Biochemist: How does a small helical binder hold a site made mostly of loops, where greasy side chains sit beside arginines? The target is Flowering locus T-5, from Mesangiospermae.

Target sequence: MPREREPLVVGRVIGDVLDPFTRSIGLGVIYRDREVNNGCELRPSQVINQPRVEVGGDDLRTFYTLVMVDPDAPSPSDPNLREYLHWLVTDIPATTGASFGQEIVCYESPRPTMGIHRFVFVLFRQLGRQTVYAPGWRQNFNTKDFAELYNLGLPVAAVYFNCQRESGSGGRRRSAD

Starting minibinder: SVNEHILRLMKLLKKEPDEEIHKEHVEIIIKKLDEELYPEFLEFAEFLIKNAKNEEIKEYHKKAYEEVKAKQ

Modelled complex:
Amino acid sequence: MPREREPLVVGRVIGDVLDPFTRSIGLGVIYRDREVNNGCELRPSQVINQPRVEVGGDDLRTFYTLVMVDPDAPSPSDPNLREYLHWLVTDIPATTGASFGQEIVCYESPRPTMGIHRFVFVLFRQLGRQTVYAPGWRQNFNTKDFAELYNLGLPVAAVYFNCQRESGSGGRRRSAD
Amino acid sequence: SVNEHILRLMKLLKKEPDEEIHKEHVEIIIKKLDEELYPEFLEFAEFLIKNAKNEEIKEYHKKAYEEVKAKQ
């Protein structure tokens, strides 16, 4: 039986990126045919292009902000670019997906060079449609400060995957295990 | 898919009484609408025109209808 009760705590997404929150809205993140489940591993070659995103909700008046960050940039042992912003989409209508929103910062493919990085998607409920300005830089983004700046409150959903440099693309395996 | 989202939106909007919500989402739908769904959108627009509260709202949706119809 998988223990999904505290996956964001086990993965330290709660702590490193977010404060504790209650998931209240469905969030699906799908790369081709692979849906992201918390803590799953995806190779860089699987995440080159932006994923399909499905946002739940049941109130057609509600819009959502999607944030994608890497808290482990440039490496988990010394994450001095934490957090690195990979994607920012606002004004996503309830019951739709990221393609219906306003892309503020375009998707940048995960390309970790050292260690295993977490790539975290965070969904926020907006108080209304709003104008959001792109930050000047992707590095040293602070998801909590961003949420405070735009009155987004606590997250309504989050999901993450692990990704590391693709060492086996040439046929190599972790056979020494 | 985008098309599945649009189809779901149109179904939900038929049940929505707030005509400002209709206007807002018609704008959103048209930006993403492709030719595969033109017939479904035209039927949806006809529904909104038929049920419009007043002539201003009716004309708004008629313009959306004609915009898509012209692309067929």

Structural biologist: The structures and outcomes here are all computed, with no binding measured. Each variant changes the binder and is compared with the incumbent, the best design so far.

Biochemist: Binder His5, in helix 1, lies against the target's Thr96 and Phe100. Is His5 to Ser worth it?

Structural biologist: Probably, yes. A gain in binding is predicted, making this the incumbent. Serine touches the same two residues, so the contacts don't explain the gain.

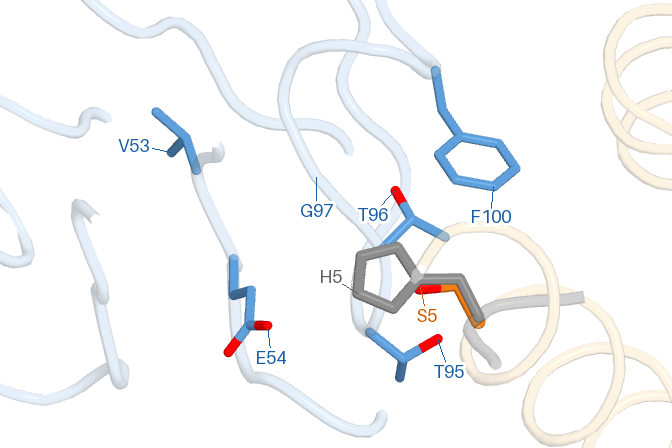
His5 to Ser near target Thr96 and Phe100, with the old side chain gray, the new one orange and target residues blue. Throughout, dashed lines are the polar contacts of just the one model drawn; the text goes by what most predictions agree on, which may be fewer bonds.

Biochemist: Ile21, in helix 2, touches target Leu60 and Arg61. Would Ile21 to Leu hurt?

Structural biologist: No real effect is predicted, and the incumbent stays. Leucine keeps both contacts, presumably because it is similarly sized and greasy.

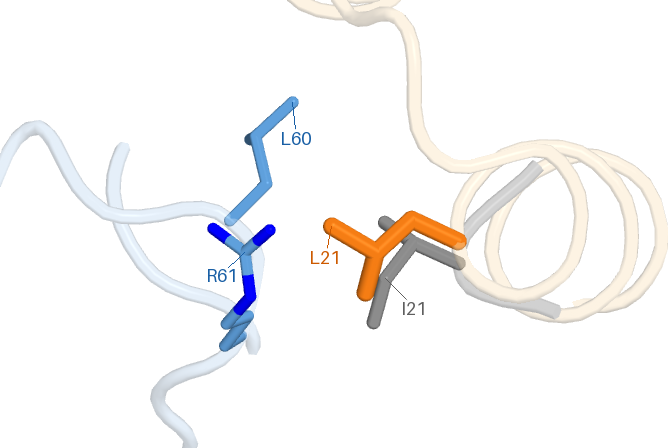
Ile21 to Leu beside target Leu60 and Arg61.

Biochemist: Ile28, also in helix 2, nestles among target Phe63, Pro93 and Phe100. Is Ile28 to Tyr an upgrade or a downgrade?

Structural biologist: A large predicted downgrade. No reliable bound arrangement emerges; the ring may be too bulky for that space.

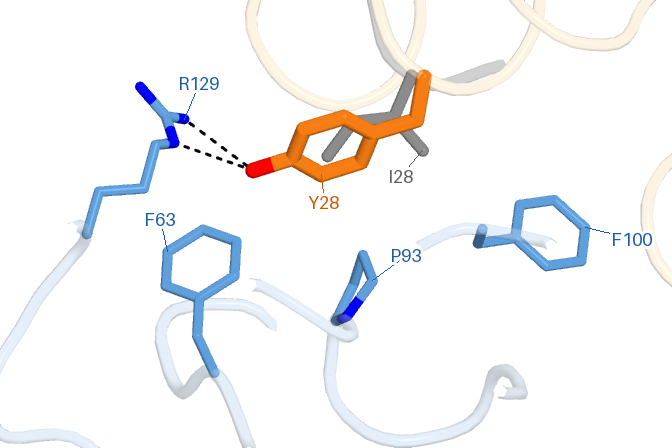
Ile28 to Tyr among target Phe63, Pro93 and Phe100.

Biochemist: Arg8, in helix 1, hydrogen-bonds to the target's Thr95 backbone. Would you expect Arg8 to His to help, alongside Ile21 to Val and Ile28 to Tyr at those two packing positions?

Structural biologist: No, it is expected to hinder engagement severely. The binder's placement becomes uncertain. Tyr28 could account for that alone, leaving the other substitutions unjudged.

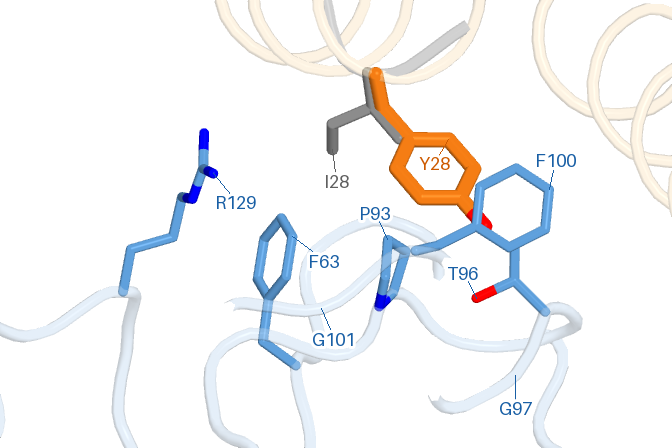
Ile28 to Tyr, laid onto the earlier design's pose, near target Phe63, Pro93 and Phe100.

Biochemist: In helix 2, His25 touches target Leu60 and hydrogen-bonds to its backbone, while Lys32 touches target Phe100 and bonds to the Ser99 backbone. Would His25 to Tyr, Lys32 to Val and Ile21 to Leu together help or hurt?

Structural biologist: Help, by prediction, and all three join Ser5 in the incumbent. Tyr25 keeps histidine's contacts and reaches target Pro93. Val32 loses the hydrogen bond but stays on Phe100, and Leu21 keeps its partners. Binder Leu9 gains Phe100, while Ile28 leaves target Phe63. Broader nonpolar packing may be responsible, though no single substitution can take credit.

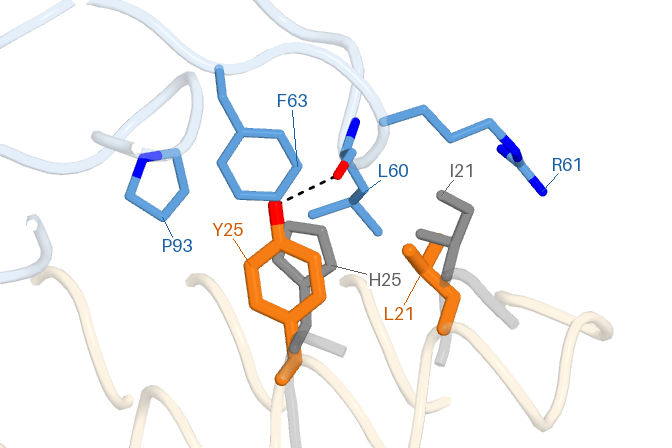
His25 to Tyr and Ile21 to Leu near target Leu60, Arg61, Phe63 and Pro93.

Biochemist: Val2, in helix 1, touches target Phe100; loop residue Asp18 forms a salt bridge with target Arg61; Leu21 meets that arginine and Leu60. Are Val2 to Leu, Asp18 to Tyr and Leu21 to Phe worth making together?

Structural biologist: Probably not; predicted binding falls sharply. There is no dependable complex to inspect, but a lost charge pair and crowding are both plausible.

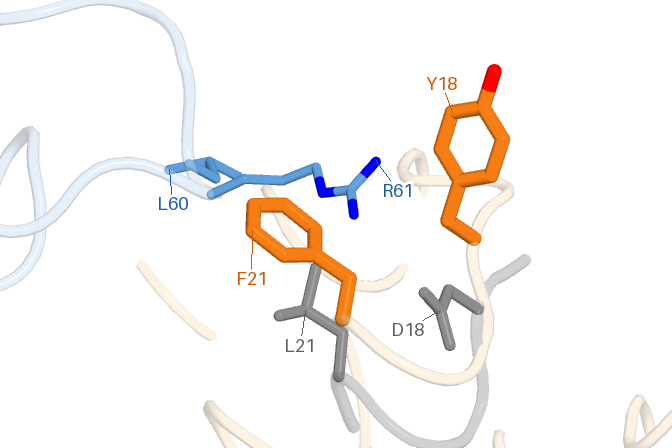
Leu21 to Phe and Asp18 to Tyr beside target Leu60 and Arg61.

Biochemist: Tyr25 spans target Leu60 and Pro93. Would Tyr25 to Ile hurt?

Structural biologist: Yes, it's predicted to hurt badly. Isoleucine only grazes Leu60 and makes no hydrogen bond, suggesting that reach and a donor matter. Binder Ile28 regains target Phe63, but binder Glu24 loses its salt bridge to target Arg129, and binder Lys31 comes near that positive charge.

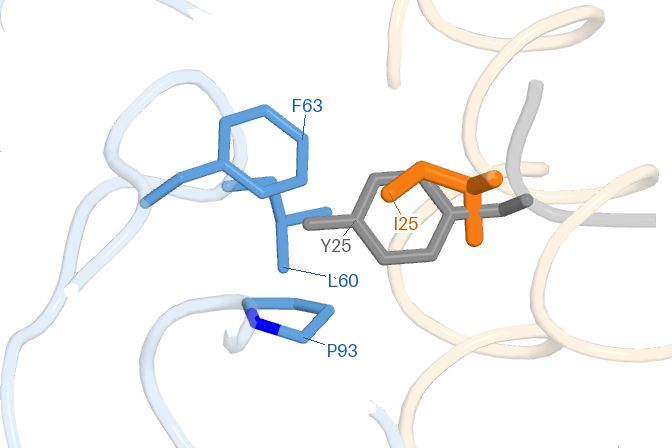
Tyr25 to Ile near target Leu60, Phe63 and Pro93.

Biochemist: In the incumbent's helix 2, Glu24 rests against target Arg129 and pairs with its charge. Is Glu24 to Arg an upgrade or a downgrade?

Structural biologist: A predicted downgrade. The arginine touches target Phe63 and Arg129, but repulsion between like charges probably outweighs the packing.

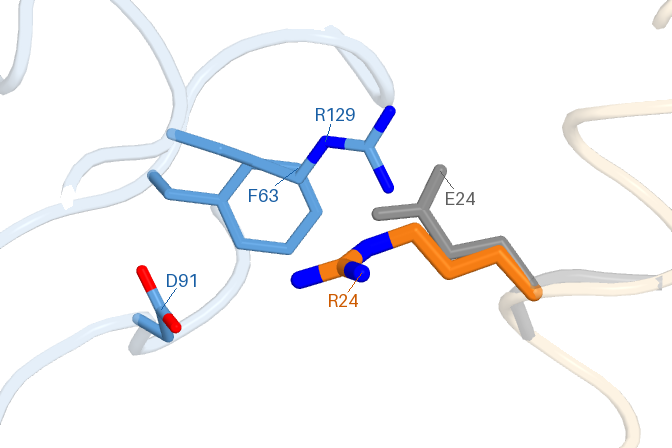
Glu24 to Arg near target Phe63, Asp91 and Arg129.

Biochemist: Ser1 grazes target Arg52 and Glu54, loop residue Glu16 pairs with target Arg61, and Lys31 in helix 2 brushes target Gln102. Would you expect Ser1 to Lys, Glu16 to Tyr and Lys31 to Leu to help?

Structural biologist: No, modelled engagement is far worse, with no trustworthy placement. Losing the salt bridge is a reasonable suspect, but it isn't isolated.

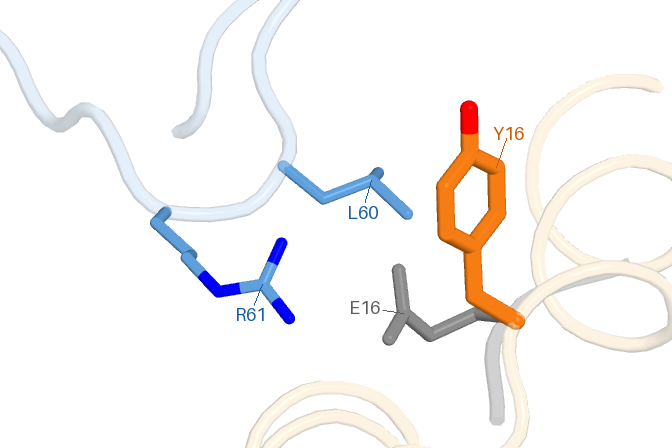
Glu16 to Tyr, laid onto the earlier design's pose, beside target Leu60 and Arg61.

Biochemist: Ser1 is peripheral, Tyr25 bonds to target Leu60, and Ile28 touches target Pro93 and Phe100. Would Ser1 to Asp, Tyr25 to Leu and Ile28 to Thr help or hurt?

Structural biologist: Hurt, and greatly, in the prediction. Asp1 stays peripheral. Leu25 meets target Leu60, Phe63 and Pro93 without the hydrogen bond. Thr28 keeps Phe100 and bonds to target Arg129, but loses Pro93. The missing donor at 25 and reduced greasy surface at 28 may both contribute.

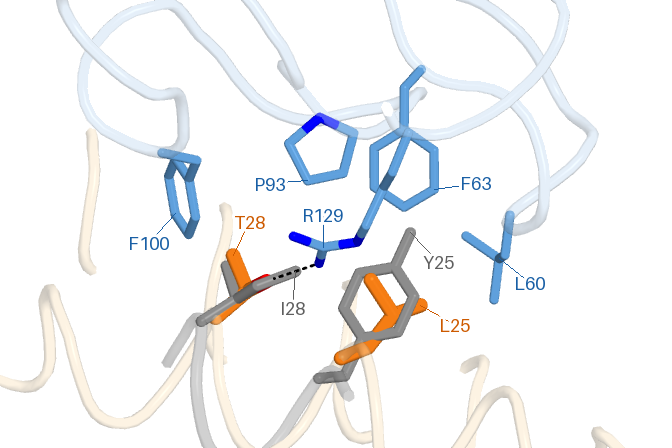
Tyr25 to Leu and Ile28 to Thr near target Leu60, Phe63, Pro93, Phe100 and Arg129.

Biochemist: Leu21 lies against target Leu60 and Arg61. Is Leu21 to Glu worth it?

Structural biologist: Probably not; a steep fall in binding is predicted, and the docking becomes uncertain. Despite the nearby arginine, burying a carboxylate against leucine is likely costly.

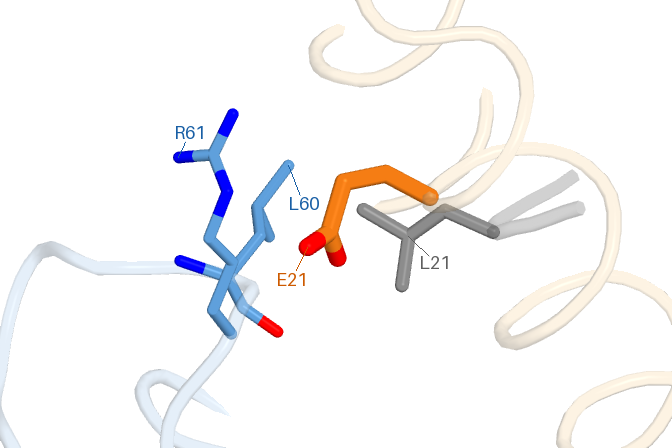
Leu21 to Glu beside target Leu60 and Arg61.

Biochemist: Would Arg8 to Gln hurt, given the arginine's bond to the target's Thr95 backbone?

Structural biologist: No, little change is expected, so the incumbent stands. Glutamine makes no lasting target contact, which suggests that bond is dispensable.

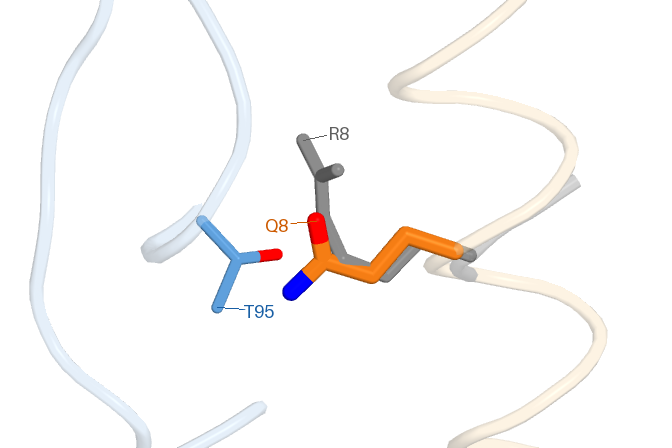
Arg8 to Gln near target Thr95.

Biochemist: Glu24 still has its salt bridge to target Arg129. Is Glu24 to Ile an upgrade or a downgrade?

Structural biologist: A predicted upgrade, and the new incumbent. Isoleucine stays against Arg129 without the charge pair. Perhaps the bridge barely repays the cost of stripping water from glutamate, whereas isoleucine packs without that cost or any repulsion.

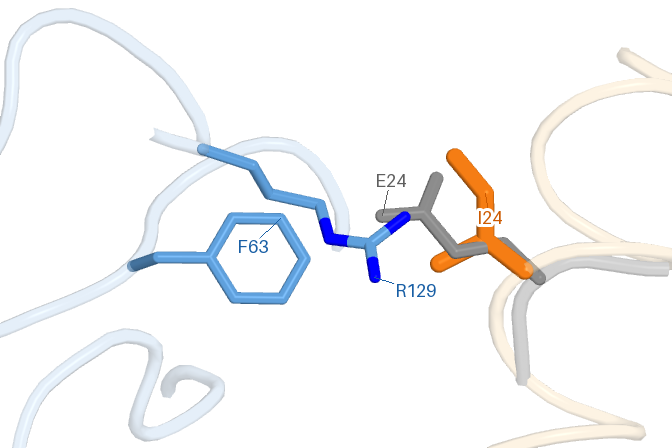
Glu24 to Ile near target Phe63 and Arg129.

Biochemist: Lys31 hardly reaches target Gln102. Would you expect Lys31 to Arg to help?

Structural biologist: No, computed engagement seems unaffected, and lysine stays. Arginine bonds to the target's Phe100 backbone, possibly just replacing bonds to water.

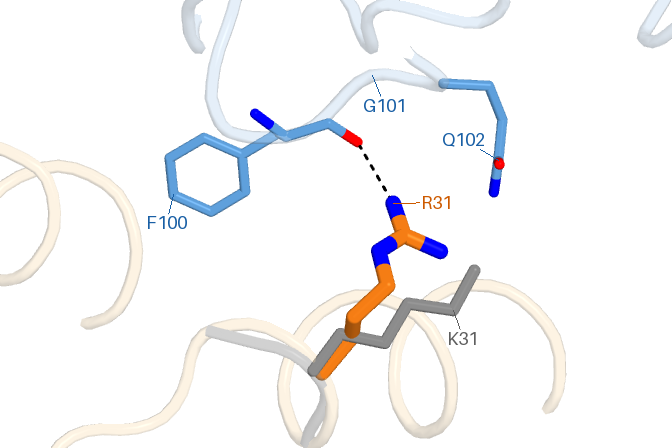
Lys31 to Arg near target Phe100, Gly101 and Gln102.

Biochemist: Loop residues Leu37 and Asn54 have no persistent target contact. Would Leu37 to Ala and Asn54 to Asp, with Lys31 to Arg, help or hurt?

Structural biologist: Neither, really, by prediction, so none is kept. Arg31 makes the same bond, and the loop positions remain uninvolved, which probably explains their indifference.

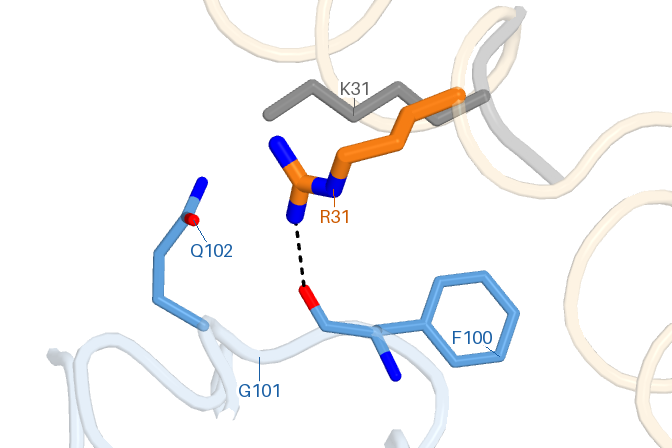
Lys31 to Arg in this combination, beside target Phe100, Gly101 and Gln102.

Biochemist: Tyr25 now touches target Phe63 as well as Leu60 and Pro93. Lys31 remains marginal, and Glu55 in helix 4 is outside the interface. Are Tyr25 to His, Lys31 to Arg and Glu55 to Pro worth it?

Structural biologist: Probably not; binding is predicted to fall. His25 only touches Leu60, with no hydrogen bond, while Arg31 bonds to the target backbone at Phe100 and Gly101. Binder Ile24 and Ile28 gain Phe63 and binder Glu27 pairs with target Arg129, but binder Glu16 loses its bridge to target Arg61. I suspect the smaller ring, though proline could also disturb its helix.

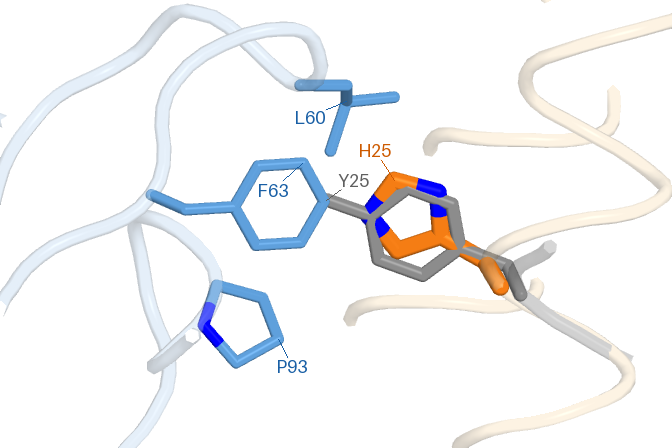
Tyr25 to His near target Leu60, Phe63 and Pro93.

Biochemist: Val2 and Val32 both touch target Phe100, and Tyr25 has those same three partners. Would Val2 to Phe, Tyr25 to Ile and Val32 to Ile hurt?

Structural biologist: Yes, the predicted loss is large, and no convincing complex appears. Ile25, already damaging alone, may suffice; crowding around Phe100 is also possible.

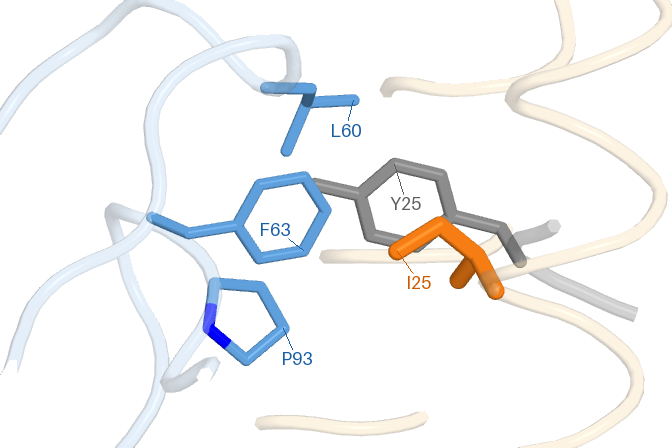
Tyr25 to Ile in this combination, near target Leu60, Phe63 and Pro93.

Biochemist: Which design comes out best overall?

Structural biologist: The one carrying His5 to Ser, Ile21 to Leu, Glu24 to Ile, His25 to Tyr and Lys32 to Val. Its predicted binding is far better than the starting design's, with a confidently modelled interface.

Final sequence: SVNESILRLMKLLKKEPDEELHKIYVEIIIKVLDEELYPEFLEFAEFLIKNAKNEEIKEYHKKAYEEVKAKQ

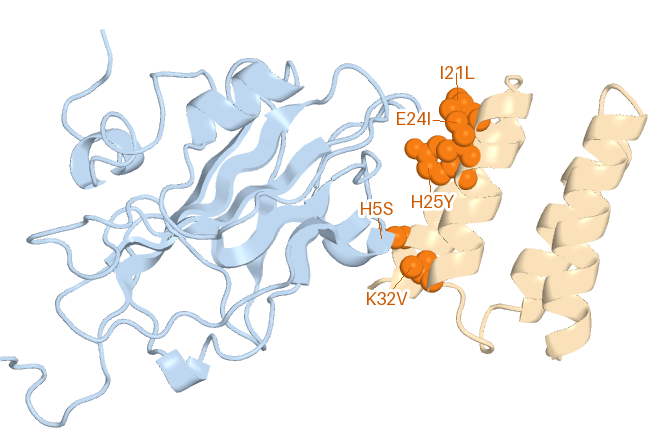
The final complex, with the target pale blue, the binder pale orange and side chains that differ from the start as orange spheres.

Biochemist: So what does this target want from a binder?

Structural biologist: The predictions favor nonpolar cover for two target residues: Phe100, surrounded by binder Val2, Ile6, Leu9, Ile28 and Val32 plus the small Ser5, and Leu60, covered by binder Leu12, Leu13 and leucine or isoleucine at 21. Tyrosine at 25 supplies both broad packing and a hydrogen bond to the target backbone. Isoleucine at 24 suits target Arg129 better than either charged residue tried. Binder Glu16 and Asp18 pair with target Arg61, although neither is tested alone.

The predictions disfavor tyrosine's bulk at 28, an acid at 21, arginine at 24 and replacing Tyr25. Hydrogen bonds from binder positions 8 and 31 appear to add little.